# Exploring a minibinder against a bacterial rhodanese-like domain-containing protein

Target: MNFVKNLTLSQVNSMIETLIQEMNLDQVYQAFQTPPENTVFLDIRRPEEWAEGVIPGAETIRLNNLNQVLEKLDKSKTYIVICRSGFRSEIACQEMAEAGFKNLFNFADGMLAWYEKGYPTAQVNT

Starting minibinder: MIYENKKYMVELISSYYEFDEDGKYATLYFYLSLYDKNDPNDREEFLVEVDKPYDPYDPDYVEDIFIYLAKRLIKAKAREQ

Folding the sequences together gives this model.
Amino acid sequence: MNFVKNLTLSQVNSMIETLIQEMNLDQVYQAFQTPPENTVFLDIRRPEEWAEGVIPGAETIRLNNLNQVLEKLDKSKTYIVICRSGFRSEIACQEMAEAGFKNLFNFADGMLAWYEKGYPTAQVNT
Amino acid sequence: MIYENKKYMVELISSYYEFDEDGKYATLYFYLSLYDKNDPNDREEFLVEVDKPYDPYDPDYVEDIFIYLAKRLIKAKAREQ
Repeated sequence: MNFVKNLTLSQVNSMIETLIQEMNLDQVYQAFQTPPENTVFLDIRRPEEWAEGVIPGAETIRLNNLNQVLEKLDKSKTYIVICRSGFRSEIACQEMAEAGFKNLFNFADGMLAWYEKGYPTAQVNT
Repeated sequence: MIYENKKYMVELISSYYEFDEDGKYATLYFYLSLYDKNDPNDREEFLVEVDKPYDPYDPDYVEDIFIYLAKRLIKAKAREQ
């Protein structure tokens, strides 16, 4: 007889220790205004989401393609990983951490918060 | 929807929304099955509650959330040995 285990997202998140730090909107905006050395803003959303605008200067690599290009990324850099609500970007951070990336920040508030605040955006070149 | 590695299988049995009274937040439920492929009759089942702002512009991230949940459940299971 199988029993259904009731979990929250917070409980699932805590099952595995990670080296991932979180940044809120104010912290990400401060980093945007005064970018730390060797820091990359990495937008992992889908291409149709980039059309609404990305953080200016952000690198764009959709989540489904990330594993294919991890070896090409500079693991010594700091990555601020971005999605719409912070959830997919946490997935991306976990993938990158398992691949040996050491300086990972998840934008916990996501582009939803960025858009709501009216902060600057740029269009993605194709 | 299925996520697997060499040893474990995770199946998305169903997912659905439940909205709060304001319509501003939705609870998304994922009903998942996890089992060792060598013992497919011994399945663990999970109902995972995901609170998040409702977002009509991102209807496809159910797959992204499922993959995330599946990976963590597999890793947690593997650590139990």

All structures and binding outcomes here are predicted from modeled complexes, not measured.

## 1. D60E and D64Y

In the starting design, our first reference, the binder's loop residue Asp60 and helix residue Asp64 form salt bridges with target Arg46. Asp64 also touches target Leu63. The pair is likely neutral for predicted binding, so the reference stays. Glu60 switches to target Arg62 and Asn64, while Tyr64 lies against target Leu63, Asn64 and Ile91, perhaps offsetting the lost bridges.

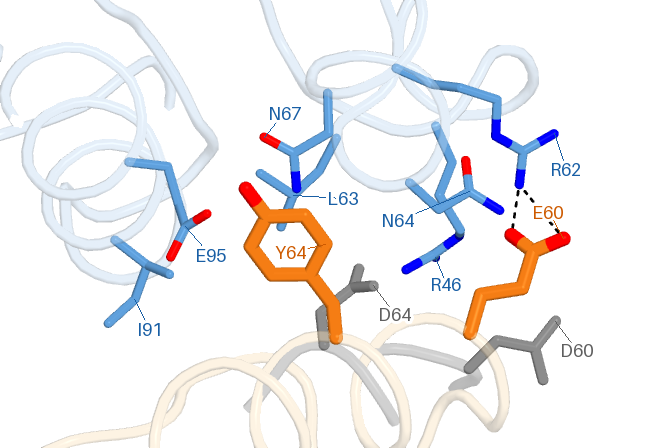
D60E and D64Y near target Arg46, Arg62 and Leu63, with old side chains gray, new ones orange and target residues blue. Dashes in these pictures mark polar contacts in a single prediction; the discussion ignores those that don't recur across predictions.

## 2. Y31K and K52E

On the binder's strands, Tyr31 rests on target Val4, and Lys52 has no steady partner. With both replacements, the target is predicted to find the binder a looser partner. No reliable complex emerges, so contacts cannot explain why.

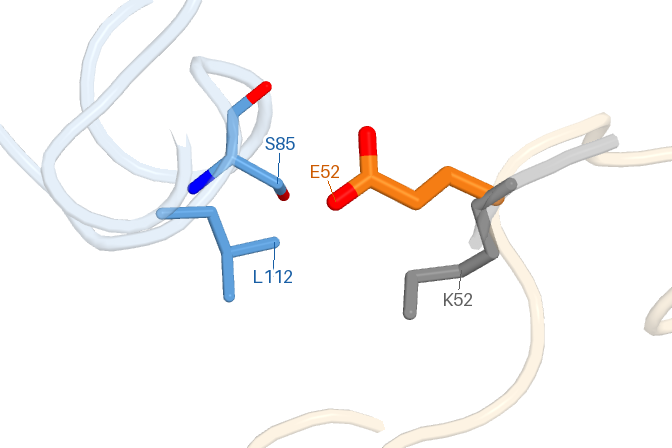
K52E, overlaid on the reference pose, near target Ser85 and Leu112.

## 3. Y68H and K71R

Here two helix replacements are examined. Binder Tyr68 touches target Leu9, Asn13 and Ile91, and Lys71 pairs with target Glu95. Predicted binding is enhanced, and this mutant becomes the reference. His68 hydrogen-bonds to target Asn13 and Glu95, while Arg71 keeps the salt bridge and reaches target Asn67. The richer polar network may explain the gain.

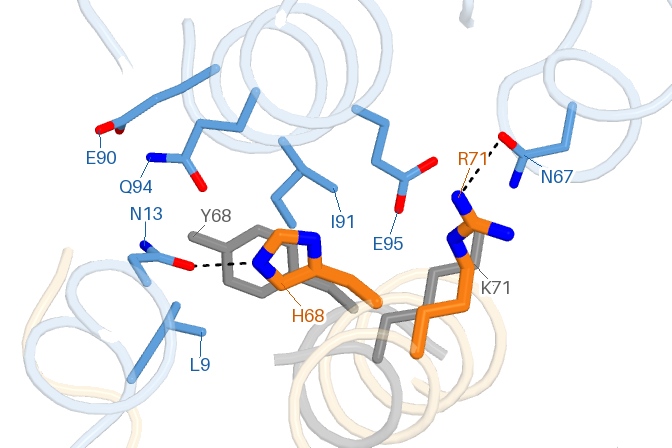
Y68H and K71R with target Asn13, Asn67, Ile91 and Glu95.

## 4. K52G, D60S and D64A

Binder Lys52 now meets target Phe87 and Glu90, Asp60 pairs with target Arg46, and Asp64 touches target Leu63. When all three are shortened, predicted binding declines. Ser60 and Ala64 both reach target Asn64, but Gly52 only grazes Phe87. Lost packing and a more flexible strand may contribute.

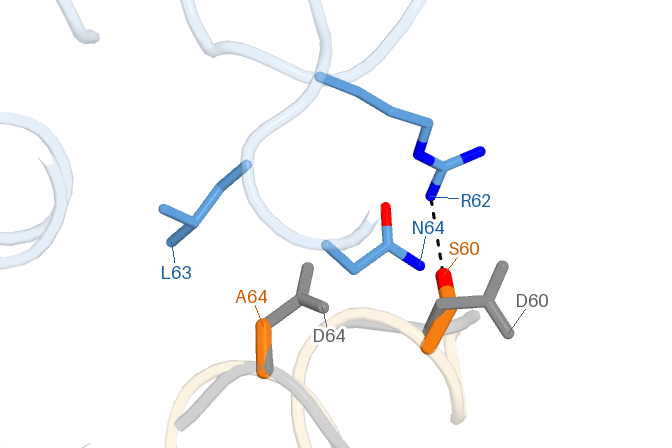
D60S and D64A beside target Arg62, Leu63 and Asn64.

## 5. D51E, D64Y and R72K

The binder's strand residue Asp51 hydrogen-bonds to target Thr8 and Ser10. On the helix, Asp64 touches target Leu63, and Arg72 meets target Val12, Asn13, Ile16 and Glu98. In silico, these replacements should raise affinity, and they enter the reference.

Glu51 gives up those hydrogen bonds, but Tyr64 covers target Leu63 and Ile91, and Lys72 keeps the Glu98 salt bridge while adding target Gln94. Broader helix packing plausibly helps, though no replacement is isolated, and D64Y brings no net gain alongside D60E.

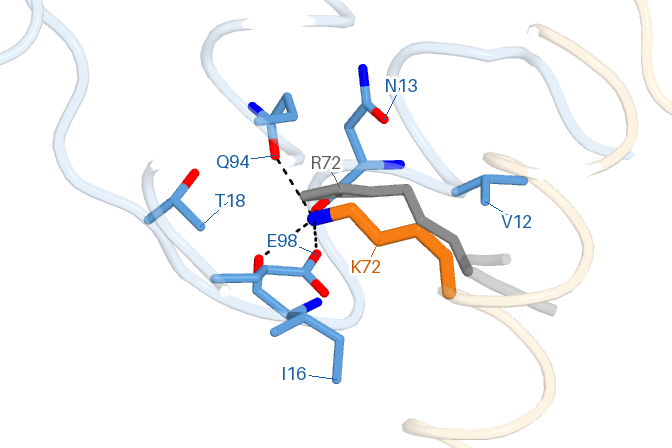
R72K among target Val12, Asn13, Ile16, Gln94 and Glu98.

## 6. Y31L and L47D

Binder Tyr31 touches target Val4, while the backbone of Leu47 pairs with the target strand at Lys5 and Leu7. The replacements are expected to improve binding, and both join the reference. Asp47 preserves the pairing, and Leu31 only brushes Val4. Elsewhere, binder Pro53 gains target Phe87, and binder Asp55 gains target Arg88. Local contacts do not explain the improvement.

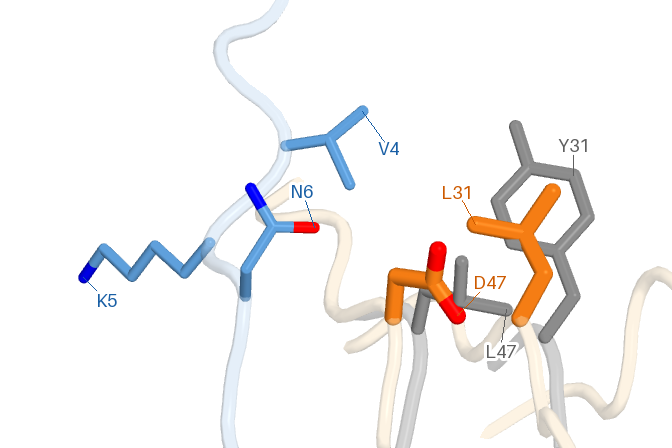
Y31L and L47D near target Val4, Lys5 and Asn6.

## 7. E49R and K72Y

Binder Glu49 makes backbone hydrogen bonds to target Leu7 and Leu9, and Lys72 bonds to target Asn13, Gln94 and Glu98. Relative to the reference, this mutant is likely very detrimental to predicted binding. Its placement is uncertain, but tyrosine cannot supply lysine's salt bridge and may crowd that site.

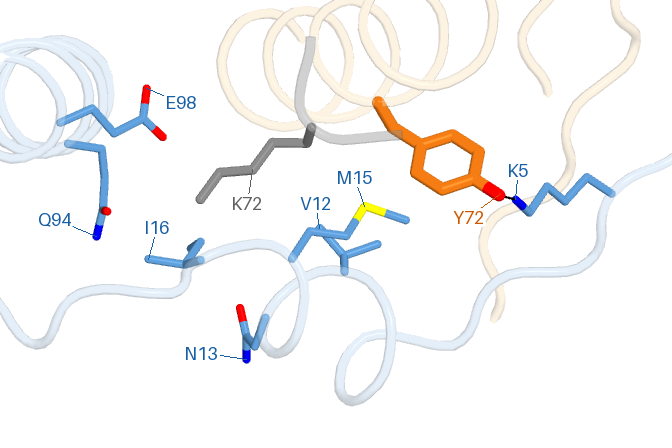
K72Y with target Asn13, Ile16, Gln94 and Glu98.

## 8. M9K, E45R and P56D

Binder Met9 has no steady contact, Glu45 meets target Val4 and Lys5, and loop residue Pro56 grazes target Arg84. With these replacements, the target is predicted to find an essentially unchanged partner, so the reference stays. Lys9 remains unengaged, and Arg45 keeps the strand contacts. Asp56 pairs with target Arg88 but approaches target Glu49, so attraction and repulsion may cancel.

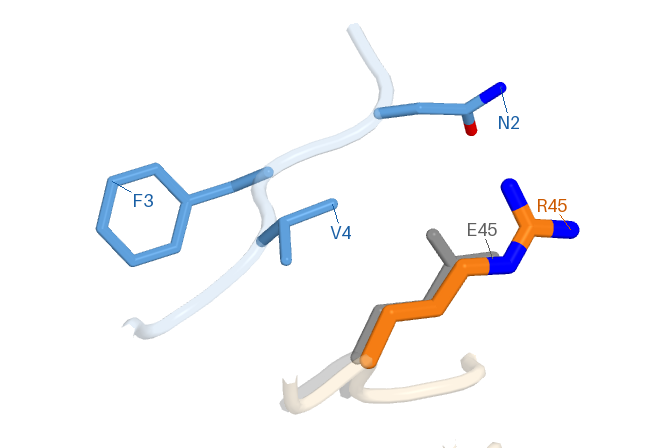
E45R beside target Asn2, Phe3 and Val4.

## 9. V48Y and K72R

Here the replacements affect binder Val48, which sits against target Leu7 and Val12, and Lys72, the partner of target Glu98. Predicted binding is greatly diminished, leaving no trustworthy pose. Since earlier references accommodate Arg72, the bulky Tyr48 is the likelier cause.

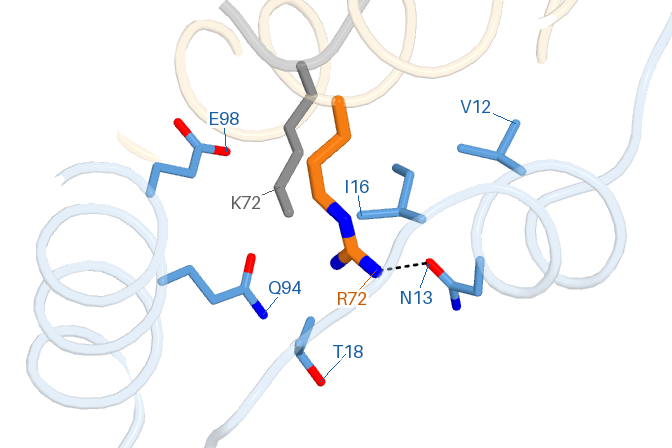
K72R near target Val12, Asn13, Gln94 and Glu98.

## 10. V48I, E49L and D58E

Binder Val48 and Glu49 lie along target Leu7, and loop residue Asp58 touches target Arg88. When these replacements enter the reference, modeled binding declines. The strand contacts survive, but Glu58 scarcely reaches Arg88, and binder Tyr57 and Tyr64 lose target Arg84 and Arg88, respectively. A disturbed loop may be responsible.

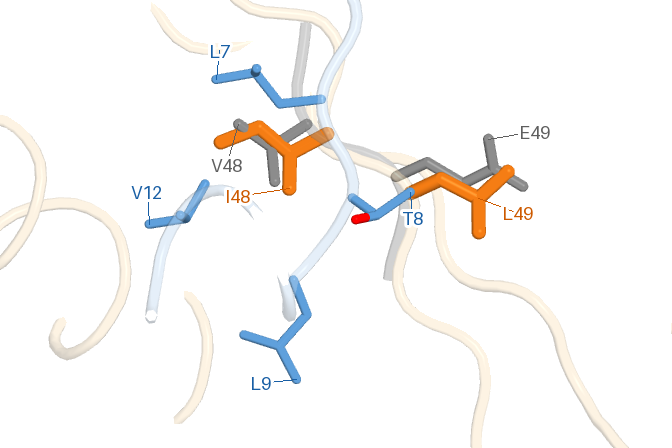
V48I and E49L against target Leu7, Thr8, Leu9 and Val12.

## 11. E49D and R79Y

Binder Glu49 pairs with the target backbone, and Arg79, late in the helix, touches target Ile16. In silico, this mutant should have lower affinity. Both contacts persist and Asp49 adds target Thr8, while binder Asp55 and Tyr57 lose some packing. Aspartate's poor fit to strand geometry is one possible reason.

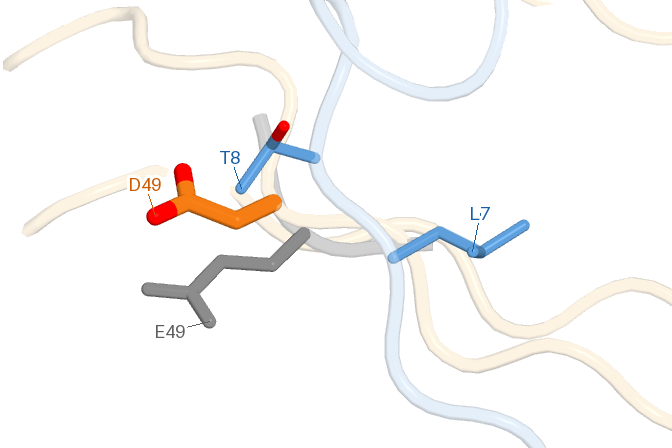
E49D next to target Leu7 and Thr8.

## 12. D55T and L69Y

The binder's loop residue Asp55 forms salt bridges with target Arg84 and Arg88, and helix residue Leu69 rests on target Val12. The pair is expected to weaken binding severely. No dependable pose results. Threonine removes a complementary charge, and tyrosine may be too large; either could matter.

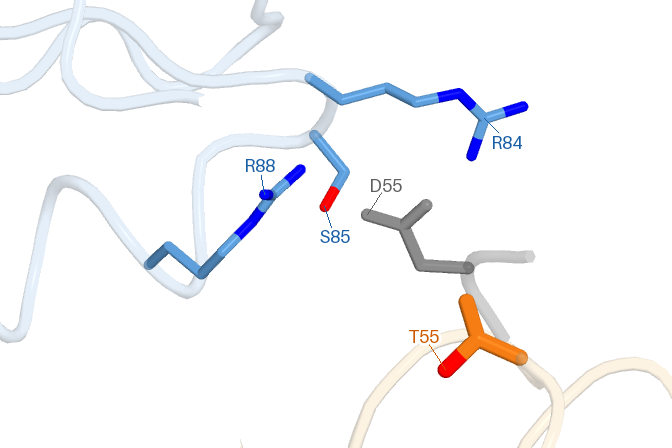
D55T, overlaid on the reference pose, near target Arg84, Ser85 and Arg88.

## 13. D55P, R71N and L73V

Binder Asp55 faces those same arginines, Arg71 pairs with target Glu95, and Leu73 touches target Met15. Together, the replacements are likely highly detrimental to predicted binding. The complex cannot be modeled confidently, but removing two charged partners while trimming a hydrophobic one is a plausible cause.

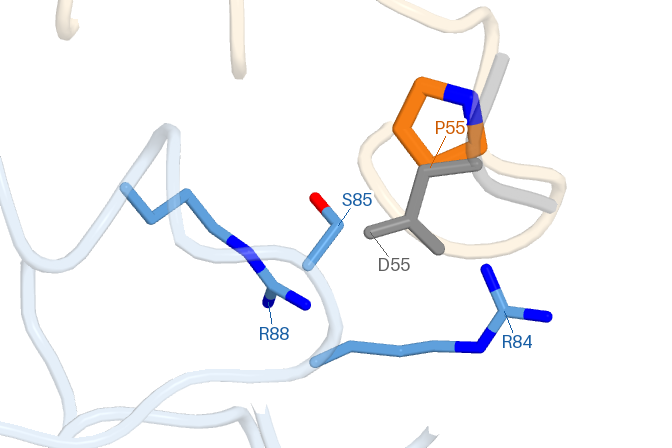
D55P, overlaid on the reference pose, beside target Arg84, Ser85 and Arg88.

## 14. E49T and K75L

Binder Glu49 holds the target backbone, while helix residue Lys75 touches target Ile16 and pairs with target Glu98. If both are replaced, the target is predicted to find about as tight a partner, and the reference stays. Thr49, well suited to strands, keeps the backbone bonds. Leu75 leans on Ile16 and Glu98, possibly compensating for the lost salt bridge.

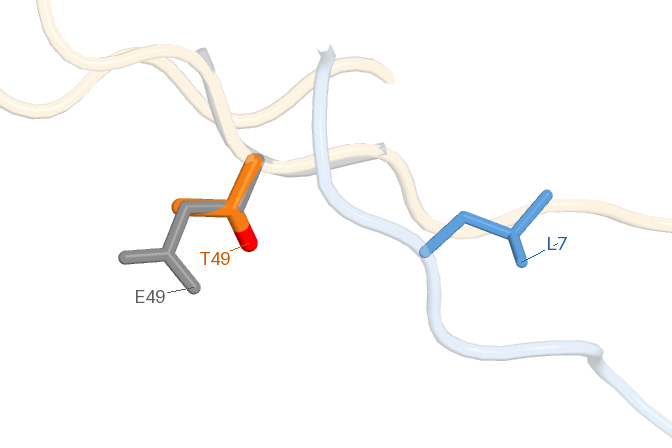
E49T alongside target Leu7.

## 15. F46Y and D55E

Here the replacements affect binder Phe46, lying on target Lys5 and Leu7, and Asp55, paired with target Arg84 and Arg88. Predicted binding is diminished. Both new residues keep these partners, but binder Tyr57, Asp58 and Tyr64 lose packing against the arginines. The longer glutamate may shift the loop, though the added hydroxyl could also contribute.

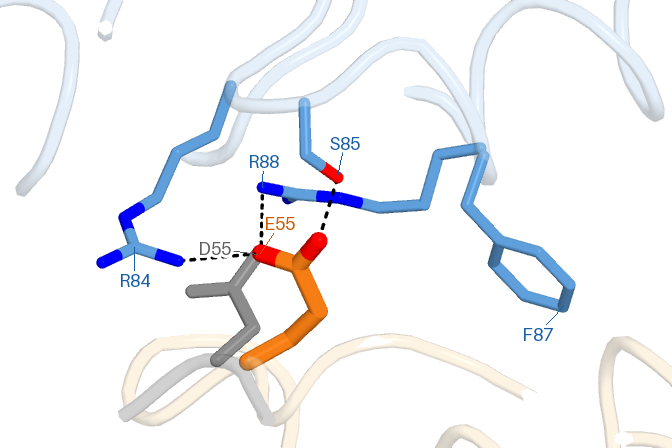
D55E among target Arg84, Ser85, Phe87 and Arg88.

## 16. E49Y and R71Y

Binder Glu49 bonds to the backbone of target Leu7 and Leu9, and Arg71 pairs with target Glu95. When both become tyrosine, predicted binding declines sharply, with no credible pose. Losing the Glu95 salt bridge may matter, as in mutant 13, but neither mutant isolates it.

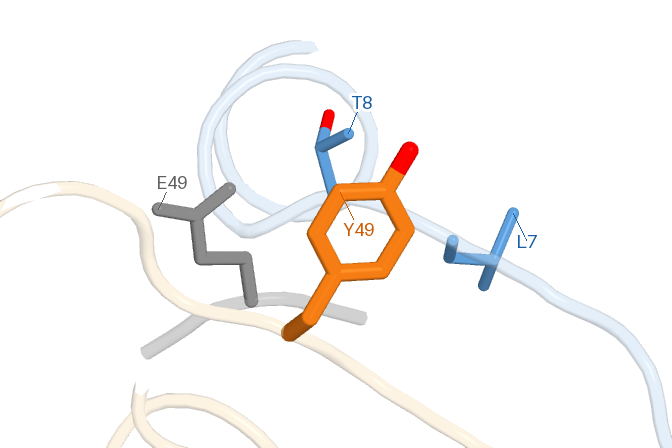
E49Y near target Leu7 and Thr8.

## The resulting design and what the target wants

Mutant 6 is the best overall, with far better predicted binding than the start. It carries Y31L, L47D, D51E, D64Y, Y68H, K71R and R72K.

Final sequence: MIYENKKYMVELISSYYEFDEDGKYATLYFLLSLYDKNDPNDREEFDVEVEKPYDPYDPDYVEYIFIHLARKLIKAKAREQ

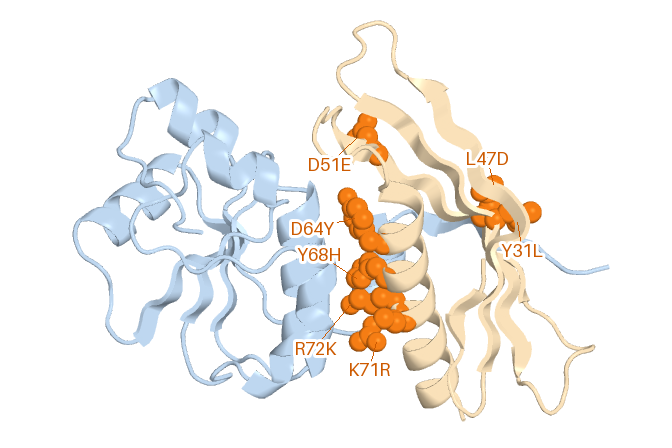
The final complex, with the target pale blue, the binder pale orange and the changed side chains as orange spheres.

The predictions favor a binder strand whose backbone at positions 45, 47 and 49 pairs with target Lys5, Leu7 and Leu9. Side chains there have some freedom, although only the threonine mutant holds level among those replacing Glu49. Between them, binder Phe46 and the compact Val48 supply hydrophobic packing.

On the helix, they favor Tyr64 over target Leu63 and Ile91, a hydrogen-bonding His68 between target Asn13 and Glu95, and positive charges at 71 and 72 facing target Glu95 and Glu98. Binder Leu69 and Leu73 cover target Val12 and Met15. In the loop, the short, acidic Asp55 suits target Arg84 and Arg88.

They disfavor tyrosine at binder positions 48 and 69, and loss of charge at 55, 71 or 72. Each of these warnings is inferred from mutants carrying several replacements at once.